# Fitting a nanobody to a fungal thioesterase-like surface

How can one small binder satisfy a surface that mixes charged groups, greasy side chains and exposed backbone? Charges need partners, nonpolar groups favor being covered, and hydrogen bonds demand precise geometry. This is the problem posed by a site on the fluoroacetyl-CoA-specific thioesterase-like domain-containing protein from Mycosphaerellales. Every structure and effect described here comes from computer prediction, not measurement.

The target sequence, which may be one domain of the protein: MAGGQLKDGTTLTSHFKVLESDLASVVSPDPTDVHARVLATPRVIAFMEMVSARMLVPHLAPGQLSVGVKVDDMTHSAATQVGKEVSVTATFLRKEGKKFLFDVVAADGAGEIGKARHERAIVDEERLMSGARKRAAGGSKI

The starting nanobody (VHH): QVQLVETGGGLVQPGGSLRLSCTASGFINSNSYMTWYRQAPGKQRELVAVIFGDDGETNYTDSVRGRFTISRDNTKNMVYLQMNSLKPEDTAVYYCNVGNNRSWGQGTQVTVSS

Residues are numbered sequentially along each chain, not by an antibody scheme. Each design makes one replacement in the parent, the best binder up to that point, and is compared with it.

## The edge of CDR2

The binder's Glu57, in CDR2, only grazes the target's Ser14, His15 and Arg54. Does E57D raise predicted binding?

It doesn't; predicted binding is about flat, and the parent stays. The shorter acid brushes the target's Thr13, Ser14 and Arg54. Elsewhere, the binder's Trp104 gains contact with target Pro62, and its Asp54 loses a salt bridge to target Arg54. Side-chain length probably matters little at so peripheral a position.

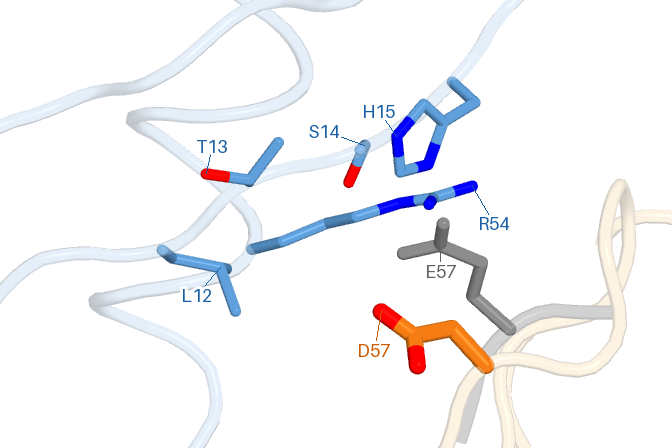
E57D near target Ser14, His15 and Arg54, with the old side chain gray, the new one orange and the target's residues blue. Each close-up shows one of several predicted models, with close polar atoms joined by dashes; only those that persist from model to model count as bonds in the text.

## The charged and aromatic contacts of the three loops

In CDR3, the binder's Arg102 rests against target Gly63 and Glu126 and forms salt bridges with Asp124 and Glu126. Would R102L be expected to give a better binder?

No, a worse one is predicted, and the model cannot place it reliably on the target. Leucine can pack but cannot pair with a carboxylate, so the lost salt bridges are a plausible cause.

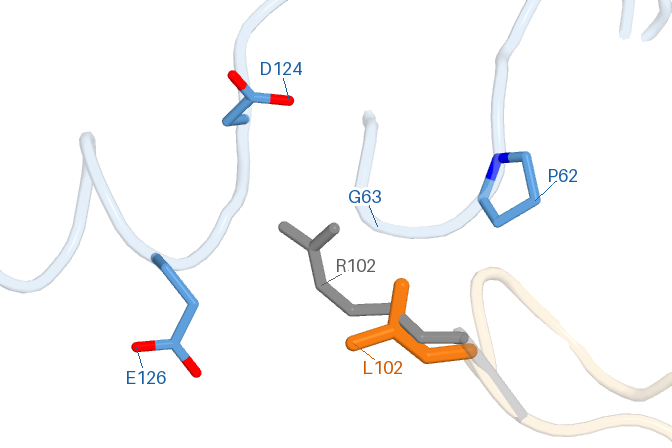
R102L beside target Gly63, Asp124 and Glu126.

The binder's Tyr33, in CDR1, lies against target Val57. What consequence does Y33R have for predicted binding?

It becomes much weaker, and no dependable arrangement of the complex emerges. A flexible, charged side chain is probably a poor substitute for a flat ring over a nonpolar valine.

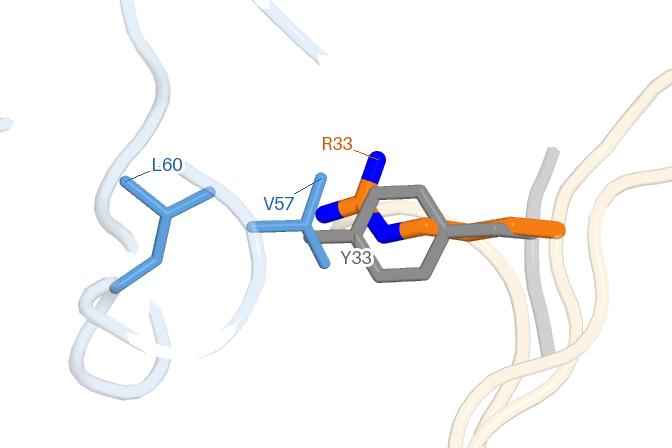
R33 replacing tyrosine (Y33R) near target Val57 and Leu60.

The binder's Phe52, in CDR2, presses on Arg54 and Val57 in a target helix. How would F52L change modelled engagement with the target?

It weakens engagement greatly, leaving the binder's position uncertain. Leucine is still hydrophobic, so the ring's size and shape seem to matter. An aromatic face can lie along an arginine while also covering a valine.

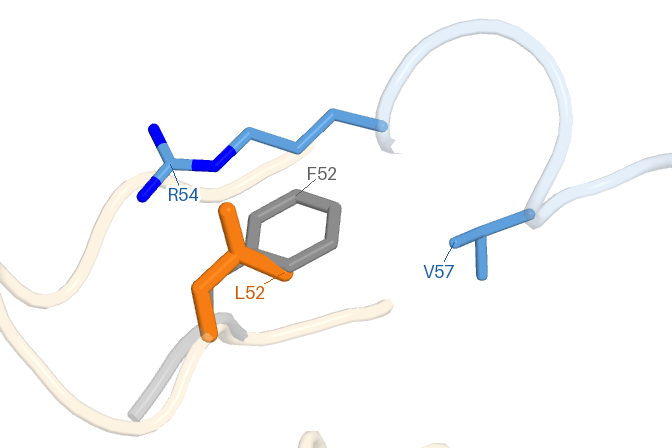
F52L overlaid on the parent's pose, with target Arg54 and Val57.

The binder's Arg102 still pairs with the target's Asp124 and Glu126. In which direction does predicted binding move with R102Q?

Steeply downward, with no trustworthy model of the complex. Glutamine can donate hydrogen bonds, but it is shorter and neutral. Polarity alone apparently cannot replace arginine's reach and charge.

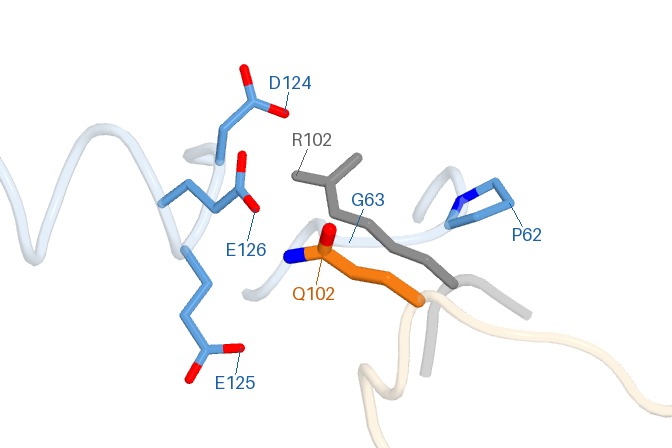
R102Q near target Gly63, Asp124, Glu125 and Glu126.

The binder's Asn100, in CDR3, makes a backbone-to-backbone hydrogen bond with target Gly63 and nestles against Gly63 and Gln64. It also hydrogen-bonds to the backbone of Gln64 and to Glu125. With N100S, would the modelled complex be more or less stable?

Much less stable, and the docking becomes unreliable. Serine's short hydroxyl side chain probably cannot span the partners that asparagine's amide reaches.

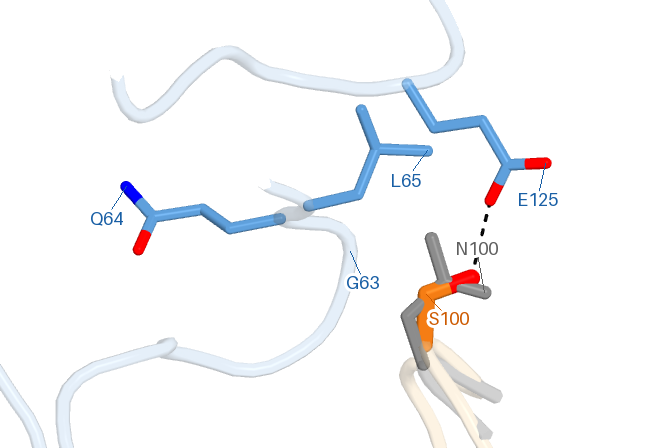
N100S among target Gly63, Gln64, Leu65 and Glu125.

## CDR2 and the target helix

The binder's Phe52 covers both Val57 and the positively charged Arg54 of the target. Does F52D raise predicted binding?

It doesn't; it lowers it sharply, and the model settles on no convincing placement. Aspartate could in principle pair with the arginine, but it removes the ring and puts a charge beside the valine. As with leucine, lost packing is the likely cost.

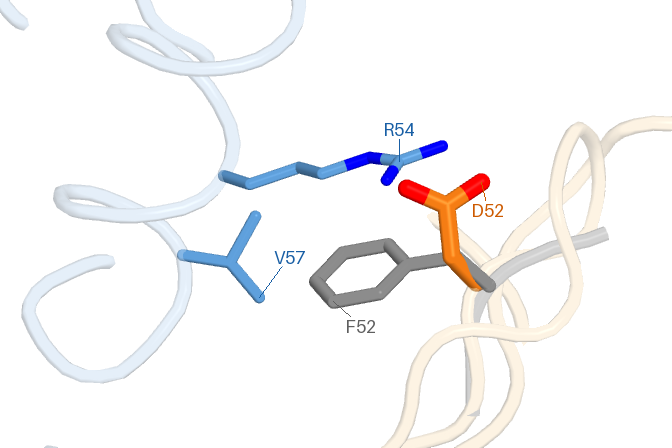
F52D overlaid on the parent's pose, with target Arg54 and Val57.

The binder's Asp54, also in CDR2, forms a salt bridge with the target's Arg54. Would D54Y be expected to give a better binder?

Yes, a better binder is predicted, and this design becomes the parent. Tyr54 gives up the salt bridge and settles against target Phe16 and Met50. Covering these nonpolar side chains probably repays the loss, especially as the binder's Asp55 still pairs with the arginine. The E57D design also lost this bridge at no evident cost.

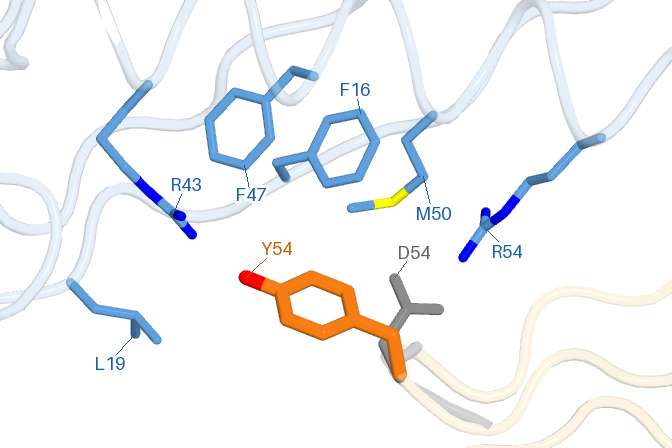
D54Y near target Phe16, Phe47, Met50 and Arg54.

In the new parent, the binder's Phe52 still sits on target Arg54 and Val57. What consequence does F52V have for predicted binding?

It becomes far weaker, and the binding geometry is left unresolved. Valine is nonpolar but much smaller. Together with leucine and aspartate, it suggests that this spot needs a broad ring, even with Tyr54 present in the binder.

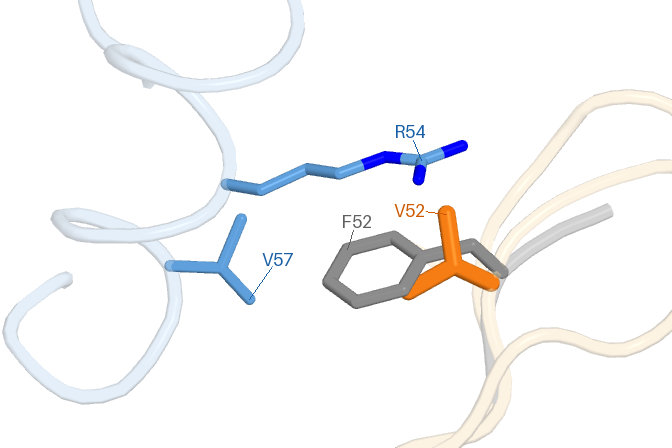
F52V overlaid on the parent's pose, with target Arg54 and Val57.

## CDR3 along the target loop

The binder's Arg102 now lies against target Pro62 and Gly63 while bridging to Asp124 and Glu126. How would R102E change modelled engagement?

It weakens engagement. Glu102 keeps the packing on the target's Pro62 and Gly63 but loses both salt bridges, and it brings a negative charge toward two acids. All three replacements here point to the value of arginine. Charge alone does not explain why glutamine costs more than this reversal, although the two have different parents.

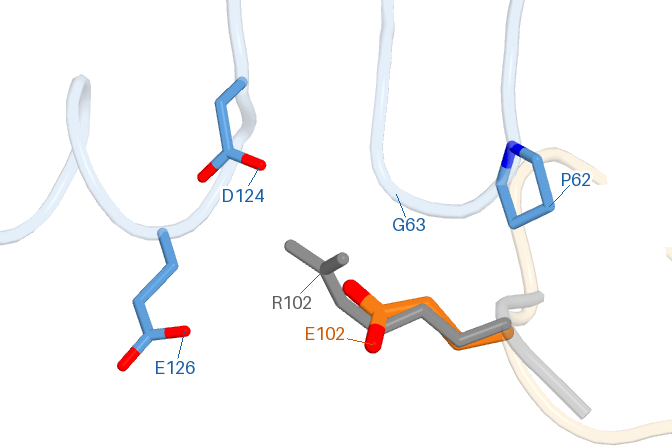
R102E beside target Pro62, Gly63, Asp124 and Glu126.

The binder's Asn101, in CDR3, makes only glancing contact with target Pro62. In which direction does predicted binding move with N101Q?

Nowhere; it stays about flat, and the replacement is not kept. Gln101 skims the target's Pro62 and Gly63. The neighboring binder residue Asn100 gains a hydrogen bond to the backbone of target Ala61, while losing its packing on Gly63 and Gln64 and its bond to Glu125. The contacts do not explain why this exchange comes out even.

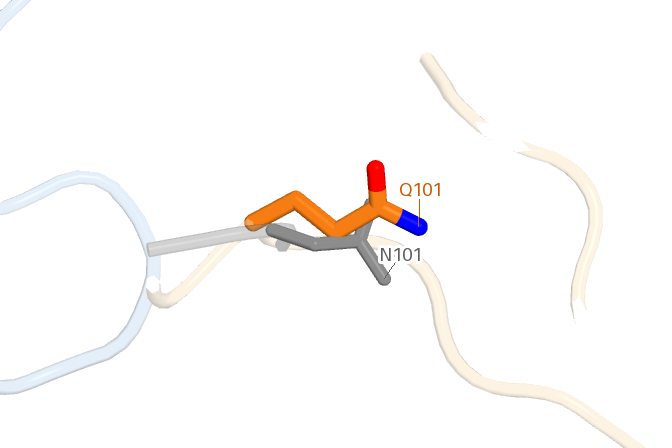
N101Q, with no target residue close enough to be drawn.

## The flanks of CDR2

The binder's Asn59, at the end of CDR2, scarcely reaches target Leu12. With N59I, would the modelled complex be more or less stable?

More stable, so this design becomes the parent, carrying both D54Y and N59I. Ile59 packs against target Pro58, which the binder's framework residue Leu47 also contacts. The binder's Val50 gains contact with target Val57 as well. Trading a little-used amide for a branched hydrocarbon probably extends the nonpolar cover over this patch.

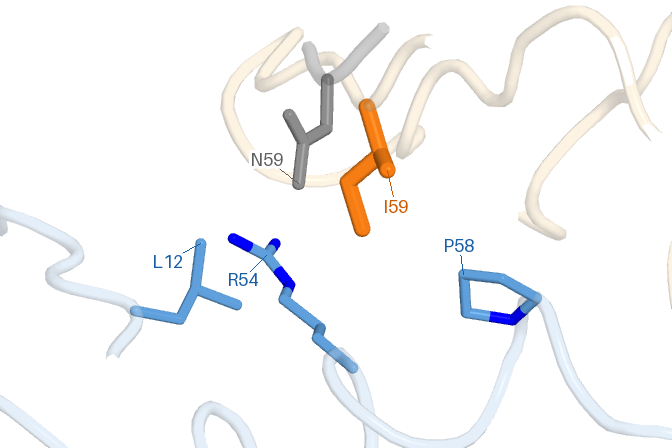
N59I near target Leu12, Arg54 and Pro58.

The binder's Asp55, in CDR2, holds a salt bridge to target Arg54. Does D55T raise predicted binding?

It doesn't; it lowers it. Thr55 packs against the target's Phe16 and Arg54 and hydrogen-bonds to the arginine, while the binder's Glu57 gains contact with target Ser14. These added contacts apparently do not make up for losing the arginine's remaining salt bridge with the binder.

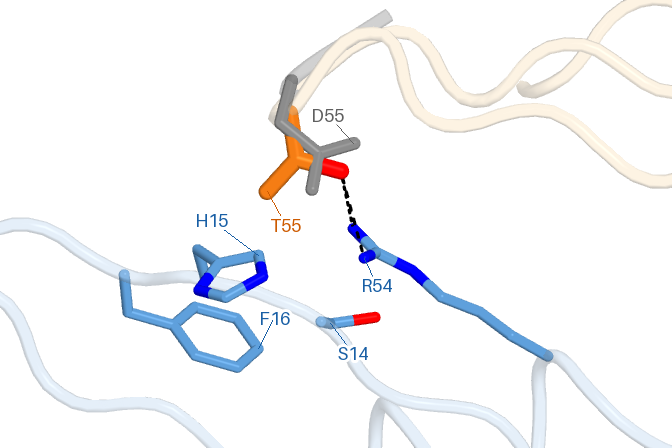
D55T beside target Ser14, His15, Phe16 and Arg54.

## Loop geometry and side-chain reach

The binder's Asn101 sits between Asn100 and Arg102 and hardly meets target Pro62. Would N101P be expected to give a better binder?

No, a far worse one is predicted, without a credible bound arrangement. Since glutamine is tolerated, the cause probably lies in the backbone. Proline restricts its angles and removes an amide hydrogen, which could misplace both neighbors.

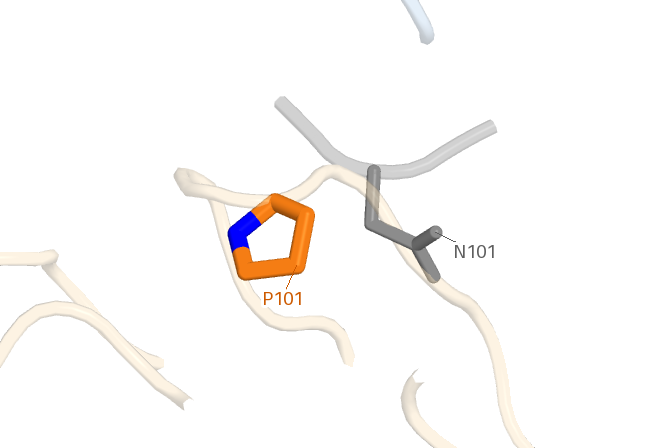
N101P overlaid on the parent's pose, with no target residue close enough to be drawn.

The binder's Asp55 remains paired with target Arg54. What consequence does D55E have for predicted binding?

It becomes weaker. Glu55 keeps the charge but loses the salt bridge, only brushing target His15 and Phe16, and the binder's Glu57 again picks up target Ser14. The extra methylene seems to carry the carboxylate out of position. Threonine and glutamate together suggest that both charge and length matter.

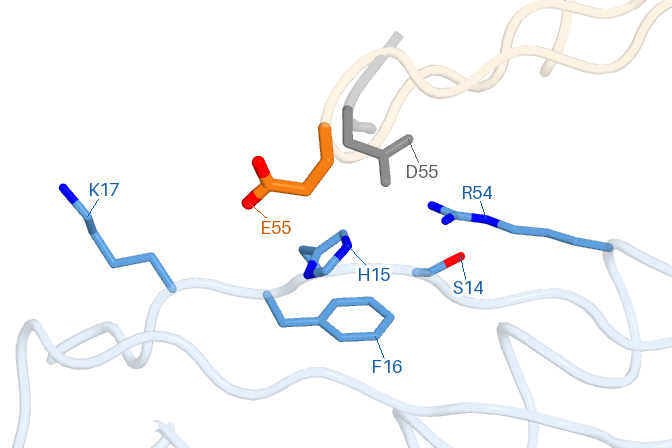
D55E near target His15, Phe16 and Arg54.

The binder's Asn100 packs and hydrogen-bonds along target Gly63 and Gln64, and also bonds to Glu125. How would N100A change modelled engagement?

It weakens engagement. Ala100 retains the backbone hydrogen bond and packing with target Gly63, but the contacts with Gln64 and Glu125 disappear. The amide therefore seems to add to what the backbone provides. Why alanine costs less than serine is unclear, though it enters a parent with a stronger predicted interface.

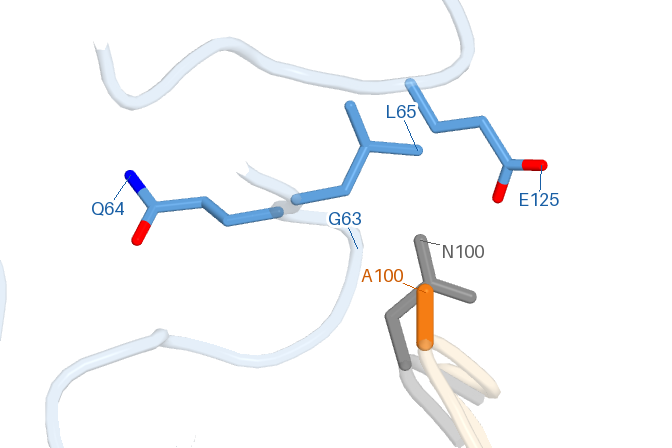
N100A among target Gly63, Gln64, Leu65 and Glu125.

## The target's valine and proline

The binder's Tyr33 continues to cover target Val57. In which direction does predicted binding move with Y33M?

Sharply downward. Met33 still packs on the target's Val57, so the contacts alone do not explain the drop. Methionine and arginine are both flexible and lack a ring, which suggests that tyrosine's rigid shape matters, perhaps also in supporting nearby binder side chains.

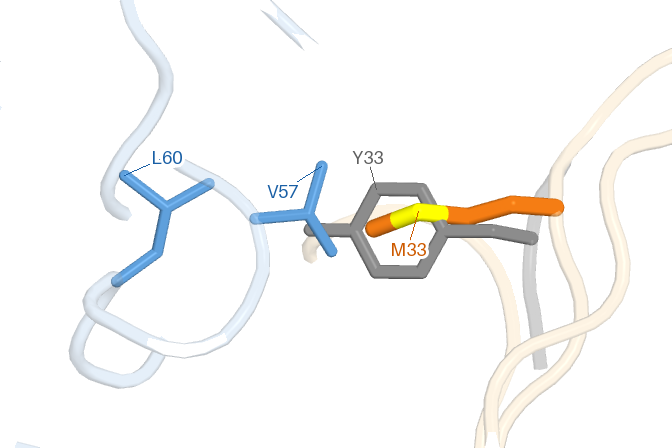
Y33M near target Val57 and Leu60.

The binder's Ile59 rests on target Pro58. With I59T, would the modelled complex be more or less stable?

Less stable, so the parent stays. Thr59 makes only marginal contact with the target's Met1 and Pro58. It is branched like isoleucine, but smaller and polar. Like the original asparagine, it probably offers the proline too little nonpolar surface.

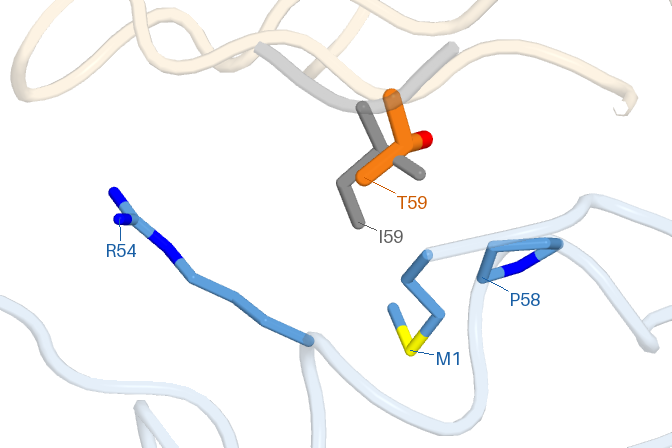
I59T near target Met1, Arg54 and Pro58.

## What this target wants from a binder

The best design carries D54Y and N59I. It is predicted to bind far better than the starting nanobody, and its interface is modelled with confidence.

Its sequence: QVQLVETGGGLVQPGGSLRLSCTASGFINSNSYMTWYRQAPGKQRELVAVIFGYDGETIYTDSVRGRFTISRDNTKNMVYLQMNSLKPEDTAVYYCNVGNNRSWGQGTQVTVSS

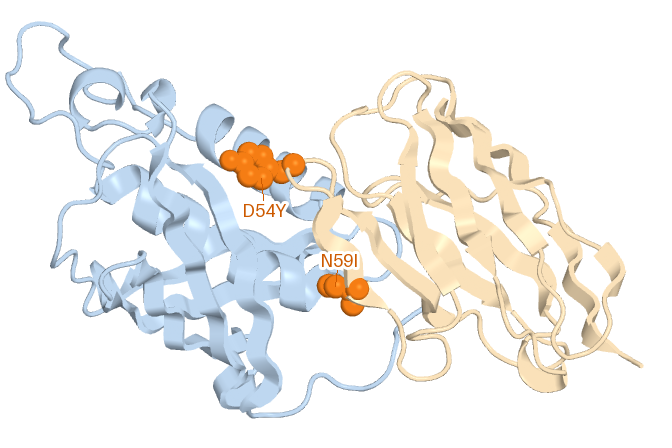
The whole final complex, with the target pale blue, the binder pale orange and the side chains that differ from the start as orange spheres.

The predictions favor broad nonpolar cover over the target's Met50, Val57 and Pro58. On the binder, that means aromatic rings at Tyr33 and Phe52, a tyrosine at position 54 reaching target Met50, and a sizeable hydrophobic side chain such as isoleucine at 59. The binder's Leu47 and Val50 add packing, and its Arg45 makes a backbone hydrogen bond to target Met1, though none of these is tested by replacement.

Around that patch, the predictions favor closely fitted polar partners. The binder's short, acidic Asp55 pairs with target Arg54, and its Asn100 bonds to Gly63, Gln64 and Glu125. Its long, basic Arg102 meets the target's acidic patch, pairing with Asp124 in the final model.

Binder positions 57 and 101 tolerate the conservative replacements tried, without predicted gain. The predictions argue against removing the rings at 33 and 52, shrinking Asn100, lengthening or neutralizing Asp55, taking the positive charge from 102, placing a small polar residue at 59, or putting proline at 101.